Engineer: The target is a RiboL-PSP-HEPN domain-containing protein from Bacteroidota.

Target sequence: MNNSNAQTYLDDCRDELAKVDLIIQAFGQFNDAVPFLTKYAIIKACGTIEQCFKTIIADHSSNGQSQQVKNYIDETVRKSSMNPNYSNICSLLKKFDGSWTTAFKNAVNAHTDKAQIETSLSSLNEERNKFAHGGQPSASFVNVQDYFTHARKIIDMLDTIIV

Starting minibinder: MSERERKKYELAVRLMKEFIDEFVELFVKEVKRAREIARRKGRRFVLEIGDEWIYLNELSEEEIAEKVRNLFESELEKLERQAKR

The predicted pose of the binder on its target:
């Protein structure tokens, strides 16, 4: 990837999920902590994708700018909270450059794994939103790892586009 | 318990101890995010921890961190006991 910070976030998430997998293997699938560890995995995976797409946009937009512009982008992009769904990603891109939005939509539509990427991203966002309503995860931990594996490809596309 | 199984439990215990601070930090950060979303939508924010329903609008971040940490520590203690059998 061109953005080294986003690469680090993705690698840390993958490695942390692998360690959570080892914990779940030792507990057994029916242990009372497994739903809680699965909630953790959902938050980590979805939150990592959110941080990556904001970081790619913010790092590019801040590069070579005055401290005042860097502070503005820091407060309005890096520190903002938003779900990393398709609509929100497109909306943020459009605020900076409509051509980025067009390129992103084209990249998603042309991707060999389009359907799986879209479903995985939607599923991660849906599961994260359940956290706020006190529900149990409907996805297994293995589902969450799979969702992350595919949904993170959105970040690979953004990294290629935002240069 | 086989030696292989014992080593898996010992590794899980070590990993749980290694991650407990990160787990607590991540959950507190997400609670802050969810609380802000719930406030804007006029909703109460509830978290299920174990069998307990907790209205997170009513607790400080420190109180939430303590509850999450206590759950993780309780599960760690159970795992440690199993590893010693």
């Amino acid at each position: 990837m061109n953005n080294s910070n986003a690469q680090t976030y993705l690698d840390d998430c993958r490695d942390e999920l692998a360690k959570v997998d080892l914990i779940i293997q030792a507990f057994g699938q029916f242990n009372d902590a497994v739903p809680f560890l699965t909630k953790y995995a959902i938050i980590k995976a979805c939150g990592t994708i959110e941080q990556c797409f904001k970081t790619i946009i913010a790092d590019h937009s801040s590069n070579g700018q005055s401290q005042q512009v860097k502070n503005y982008i820091d407060e309005t992009v890096r520190k903002s909270s938003m779900n990393p769904n398709y609509s929100n990603i497109c909306s943020l891109l459009k605020k900076f450059d409509g051509s980025w939005t067009t390129a992103f939509k084209n990249a998603v539509n042309a991707h060999t794994d389009k359907a799986q990427i879209e479903t995985s991203l939607s599923s991660l966002n849906e599961e994260r939103n359940k956290f706020a309503h006190g529900g149990q995860p409907s996805a297994s931990f293995v589902n969450v790892q799979d969702y992350f594996t595919h949904a993170r490809k959105i970040i690979d596309m953004l990294d290629t586009i935002i240069v | 318990m086989s030696e292989r199984e014992r080593k898996k439990y010992e590794l899980a215990v070590r990993l749980m101890k290694e991650f407990i601070d990160e787990f607590v930090e991540l959950f507190v950060k997400e609670v802050k995010r969810a609380r802000e979303i719930a406030r804007r939508k006029g909703r109460r924010f509830v978290l299920e921890i174990g069998d307990e329903w907790i209205y997170l609008n009513e607790l400080s971040e420190e109180e939430i961190a303590e509850k999450v940490r206590n759950l993780f520590e309780s599960e760690l203690e159970k795992l440690e006991r199993q590893a010693k059998r």

Analyst: All structures and binding effects here are computed, not measured.

Engineer: What does L15A, in the binder's first helix, do in round one?

Analyst: The modelled interaction gets much weaker. Leucine lay against target K19, L22 and I23, and with alanine no reliable pose emerges. A methyl group probably cannot cover that patch.

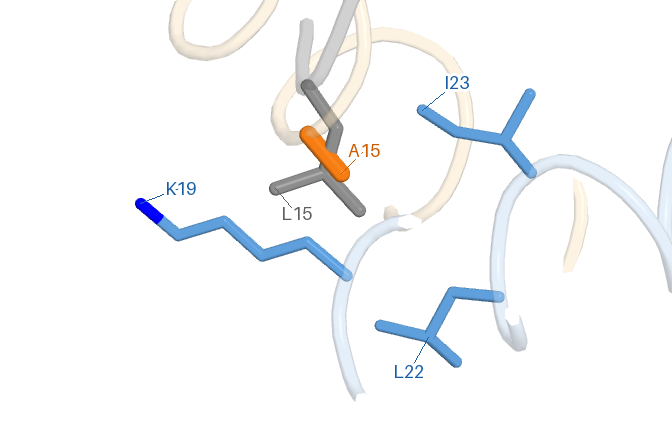
L15A beside target K19, L22 and I23, with the old side chain gray, the new one orange and target residues blue. Throughout, dashed lines are the polar contacts of just the one model drawn; a bond that most other predictions lack is treated as absent in the text.

Engineer: And E30A/R43F, in the first helix and a loop?

Analyst: Predicted binding weakens sharply, and the binder's placement becomes uncertain. Binder E30 had a salt bridge to target R128 and touched I43 and F131, while binder R43 hydrogen-bonded to target H133. Either loss could be responsible.

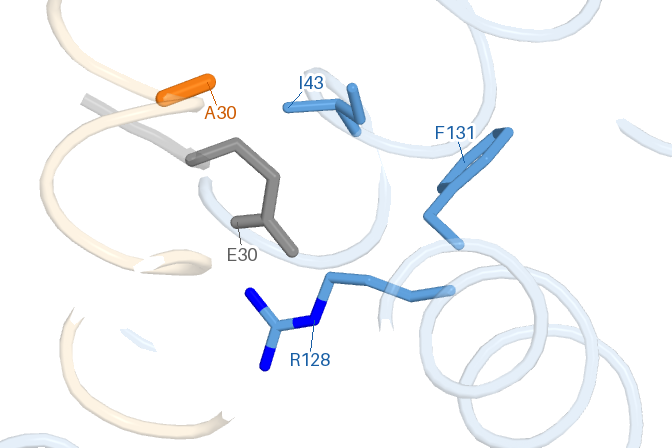
E30A with target I43, R128 and F131.

Engineer: Round three tries A12I/L47H/W53Q, across the first helix and both strands.

Analyst: The modelled interaction weakens. Binder I12 sits more fully against target I23 and A26, and H47 keeps target F131 while hydrogen-bonding to K39. But Q53 makes no lasting contact, and binder L15 loses target L22 and I23. The substitutions' effects cannot be separated.

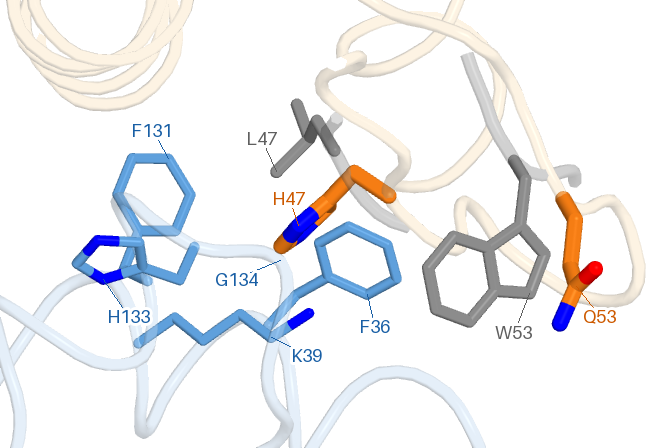
L47H/W53Q with target F36, K39, F131, H133 and G134.

Engineer: What about F27I, in the binder's first helix?

Analyst: The modelled interaction becomes much stronger, making this the parent. Phenylalanine touched target F36, K39, Y40, I43 and F131, whereas isoleucine keeps only F36. However, binder E22 now hydrogen-bonds to target Y40, and binder F23 reaches target I23. The smaller side chain may let the helix settle better.

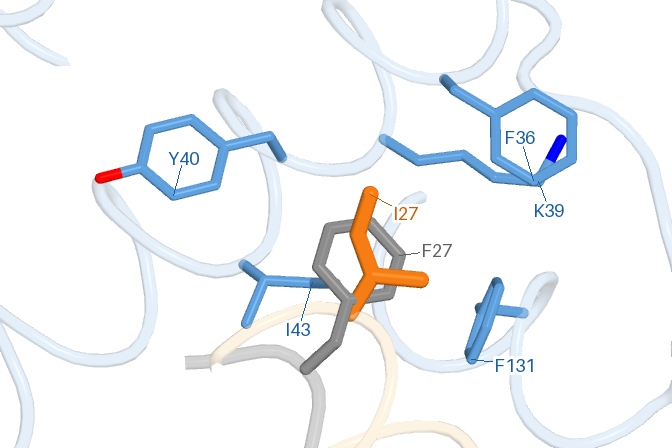
F27I with target F36, K39, Y40, I43 and F131.

Engineer: How does E22D/E48K/E75L compare with that parent?

Analyst: It is weaker in the model. The shorter binder D22 loses target Y40 and the salt bridge to K44, yet stays near the like-charged E16. Binder K48, on the first strand, only grazes the target. On the second helix, L75 keeps target F27 and A33 but cannot hydrogen-bond to N31.

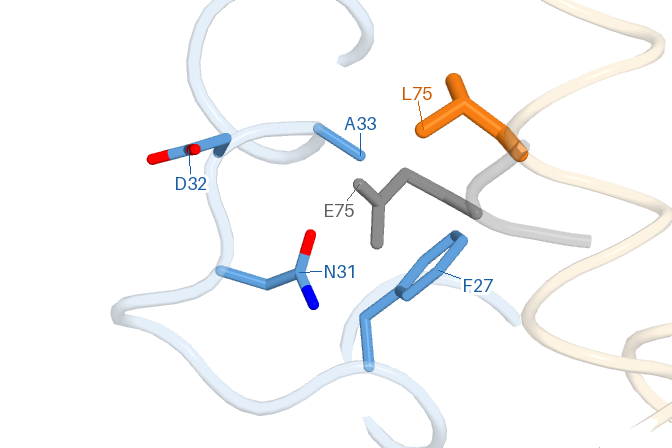
E75L with target F27, N31, D32 and A33.

Engineer: Round six is A34E, in the first helix.

Analyst: That weakens the computed interaction considerably. Both side chains touch target A132, but with glutamate, binder E22 loses target Y40 and binder F19 loses target E16. A larger, charged group at this close contact may unsettle the helix.

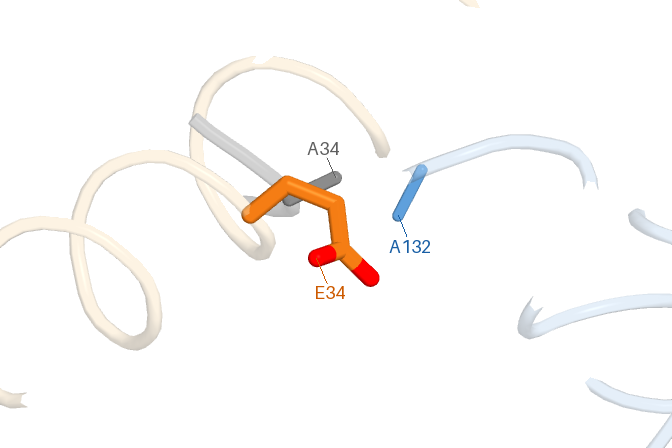
A34E by target A132, with the old binder overlaid on the new pose.

Engineer: What does E75L do by itself?

Analyst: The modelled interaction gets weaker. Leucine escapes the repulsion from target D32 but gives up N31 and F27, resting on A33 and F36 instead. The binder shifts, and its L15 leaves target K19 and L22. The hydrogen bond to N31 may have helped position this parent.

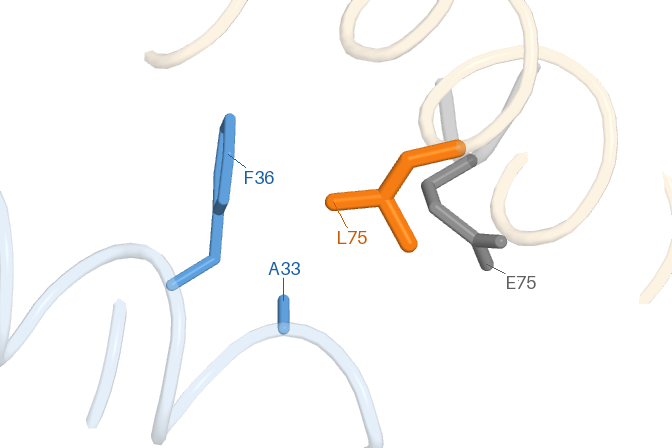
E75L by target A33 and F36, with the old binder overlaid on the new pose.

Engineer: And K8W/F23I/I27M, all in the first helix?

Analyst: Predicted binding becomes far weaker. Binder W8 touches target L22 instead of A26, and M27 extends to target I43 and F131. Binder F23 spanned target V20, I23, L37 and Y40, but isoleucine retains only Y40. Losing that broad ring is one plausible cause.

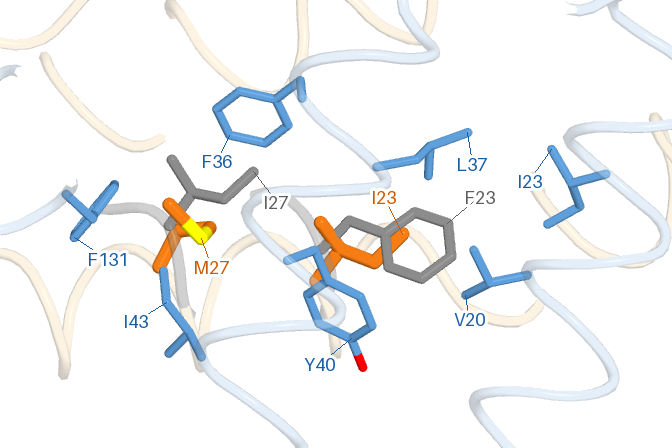
F23I/I27M with target V20, I23, F36, L37, Y40, I43 and F131.

Engineer: Round nine combines L15A/A34E.

Analyst: The modelled interaction is much weaker. Binder A15 keeps target I23 but loses K19 and L22, while E34 still meets target A132. Each substitution was costly alone, and neither rescues the other.

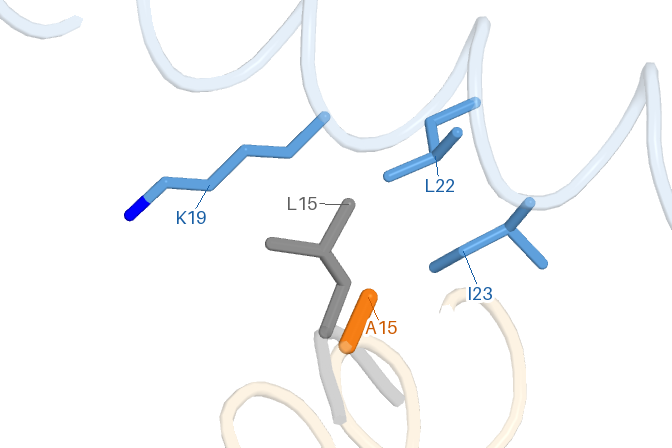
L15A with target K19, L22 and I23.

Engineer: What comes of L26T/V31L/E75L, across both helices?

Analyst: The modelled interaction strengthens, so this becomes the parent. Binder T26 keeps target Y40 and I43 but releases K44. Binder L31 offers a larger nonpolar group to target F131, L75 rests on target F27 and A33, and binder R33 gains a hydrogen bond to target S81. Since E75L alone was unfavorable, its effect may depend on the others, or they may outweigh it.

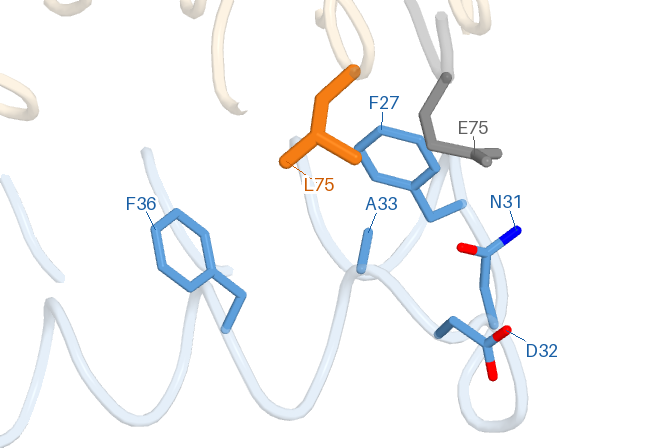
E75L with target F27, N31, D32, A33 and F36.

Engineer: How does F23E/E30Q/L31D fare in the first helix?

Analyst: Computed binding is far weaker, with no dependable pose. Binder F23 and L31 covered nonpolar surface, including target V20, I23 and F131, where carboxylates would be costly to bury. Binder Q30 also lacks the charge to pair with target R128. All three could contribute.

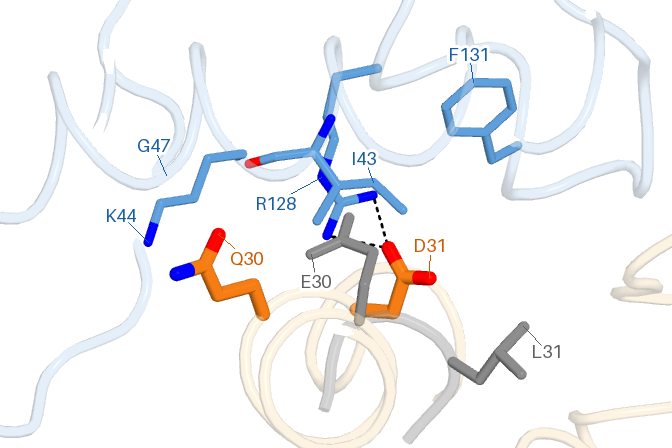
E30Q/L31D with target I43, K44, G47, R128 and F131.

Engineer: Round twelve makes F72L, in the second helix.

Analyst: The modelled interaction weakens greatly. Leucine still touches target F36, but binder K8 and Y9 lose target A26, and L15 loses target K19. An aromatic ring here may help hold the helices in position.

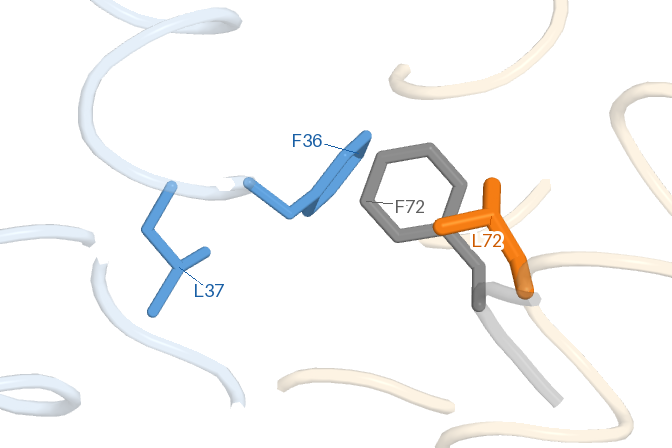
F72L with target F36 and L37.

Engineer: And L71F/F72Y?

Analyst: The modelled interaction is essentially unchanged, and the parent stays. Binder F71 meets target F36 as leucine did, while Y72 merely brushes target F36, L37 and Y40. Keeping a ring at 72 may suffice, or F71 may compensate.

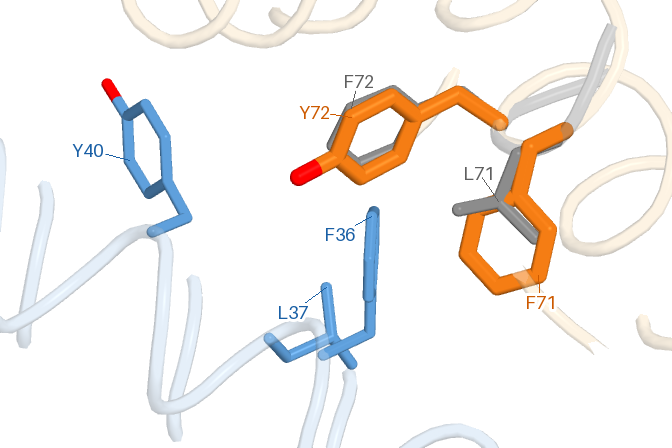
L71F/F72Y with target F36, L37 and Y40.

Engineer: What happens with Y9V/L15W/E22K, in the first helix?

Analyst: The predicted interaction gets much weaker. Binder V9 hardly reaches target A26, and W15 keeps target K19 but loses L22 and I23. Binder K22 removes the repulsion from target E16, but also the salt bridge to K44. Tryptophan may fit poorly, though it is not tested alone.

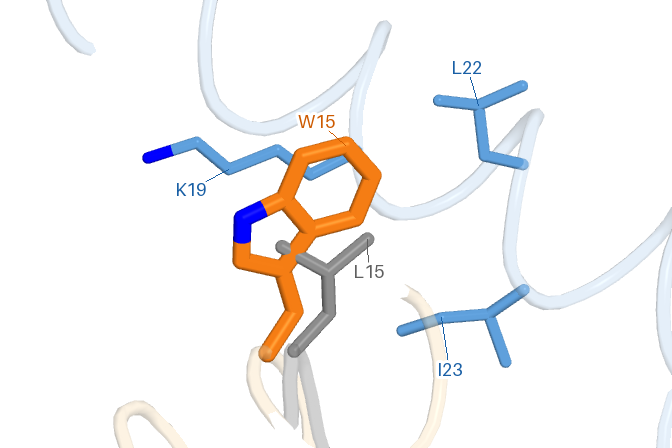
L15W with target K19, L22 and I23.

Engineer: Round fifteen is F23L alone.

Analyst: Binding is far weaker in the model. Leucine keeps target Y40 and picks up L37, but loses V20 and I23. Phenylalanine's ring appears to bridge these two target helices in a way that smaller aliphatic groups cannot.

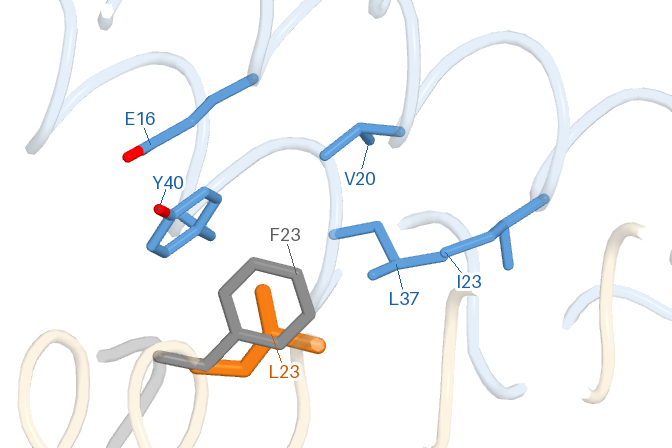
F23L with target E16, V20, I23, L37 and Y40.

Engineer: How about K8M/L71Y, one in each helix?

Analyst: The modelled interaction gets stronger, and the pair is carried forward. Binder M8 keeps target A26 without lysine's charge, and Y71 sets a ring against target F36. On the binder's first strand, L47 gains target F131 and I49 gains F36. Better nonpolar coverage may explain it, though neither substitution is isolated.

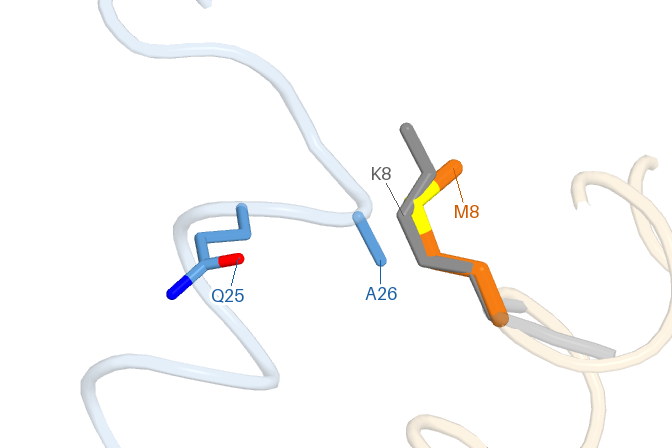
K8M with target Q25 and A26.

Engineer: And L75A, in the second helix?

Analyst: The computed interaction weakens, so leucine stays. Alanine still touches target F27 but loses A33, suggesting that this position needs a longer side chain.

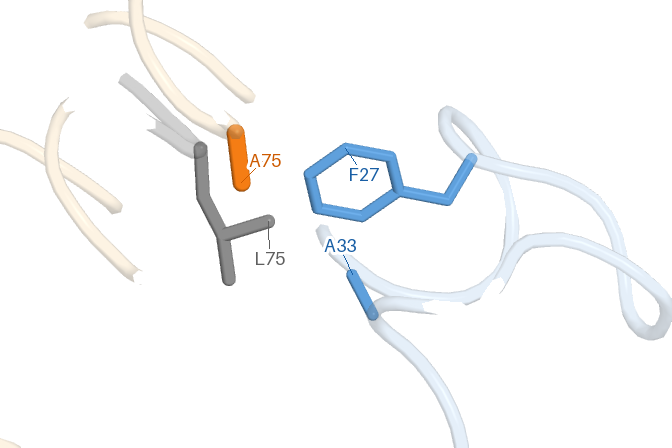
L75A with target F27 and A33.

Engineer: Which design comes out best overall?

Analyst: The one carrying K8M/L26T/F27I/V31L/L71Y/E75L. Its predicted interaction is much stronger than the starting design's, and its interface is confidently modelled.

Final sequence: MSERERKMYELAVRLMKEFIDEFVETIVKELKRAREIARRKGRRFVLEIGDEWIYLNELSEEEIAEKVRNYFESLLEKLERQAKR

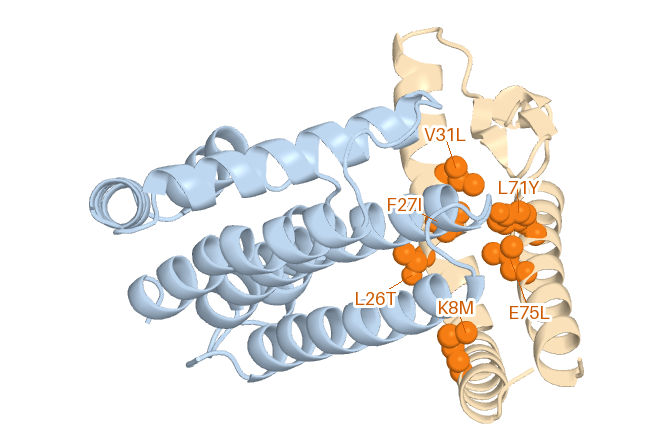
The final complex, with the target pale blue, the binder pale orange and side chains differing from the start as orange spheres.

Engineer: What does this target want from a binder?

Analyst: The predictions favor broad nonpolar coverage with carefully sized side chains. Single substitutions give the clearest guidance on the binder. It does best with leucine at 15 against target K19, L22 and I23, and phenylalanine at 23 across target V20, I23 and Y40. They also favor isoleucine over phenylalanine at 27 and a ring at 72, both by target F36, and alanine at 34 against target A132. At 75, by target F27 and A33, leucine beats alanine, although glutamate did better than leucine in an earlier parent.

Combined substitutions lend less certain support to binder M8, T26, L31 and Y71, and to keeping binder E22 and E30 paired with target K44 and R128. The predictions advise against shrinking binder positions 15, 23 or 72, placing glutamate at 34 and, more tentatively, putting acids on the nonpolar patches under 23 and 31.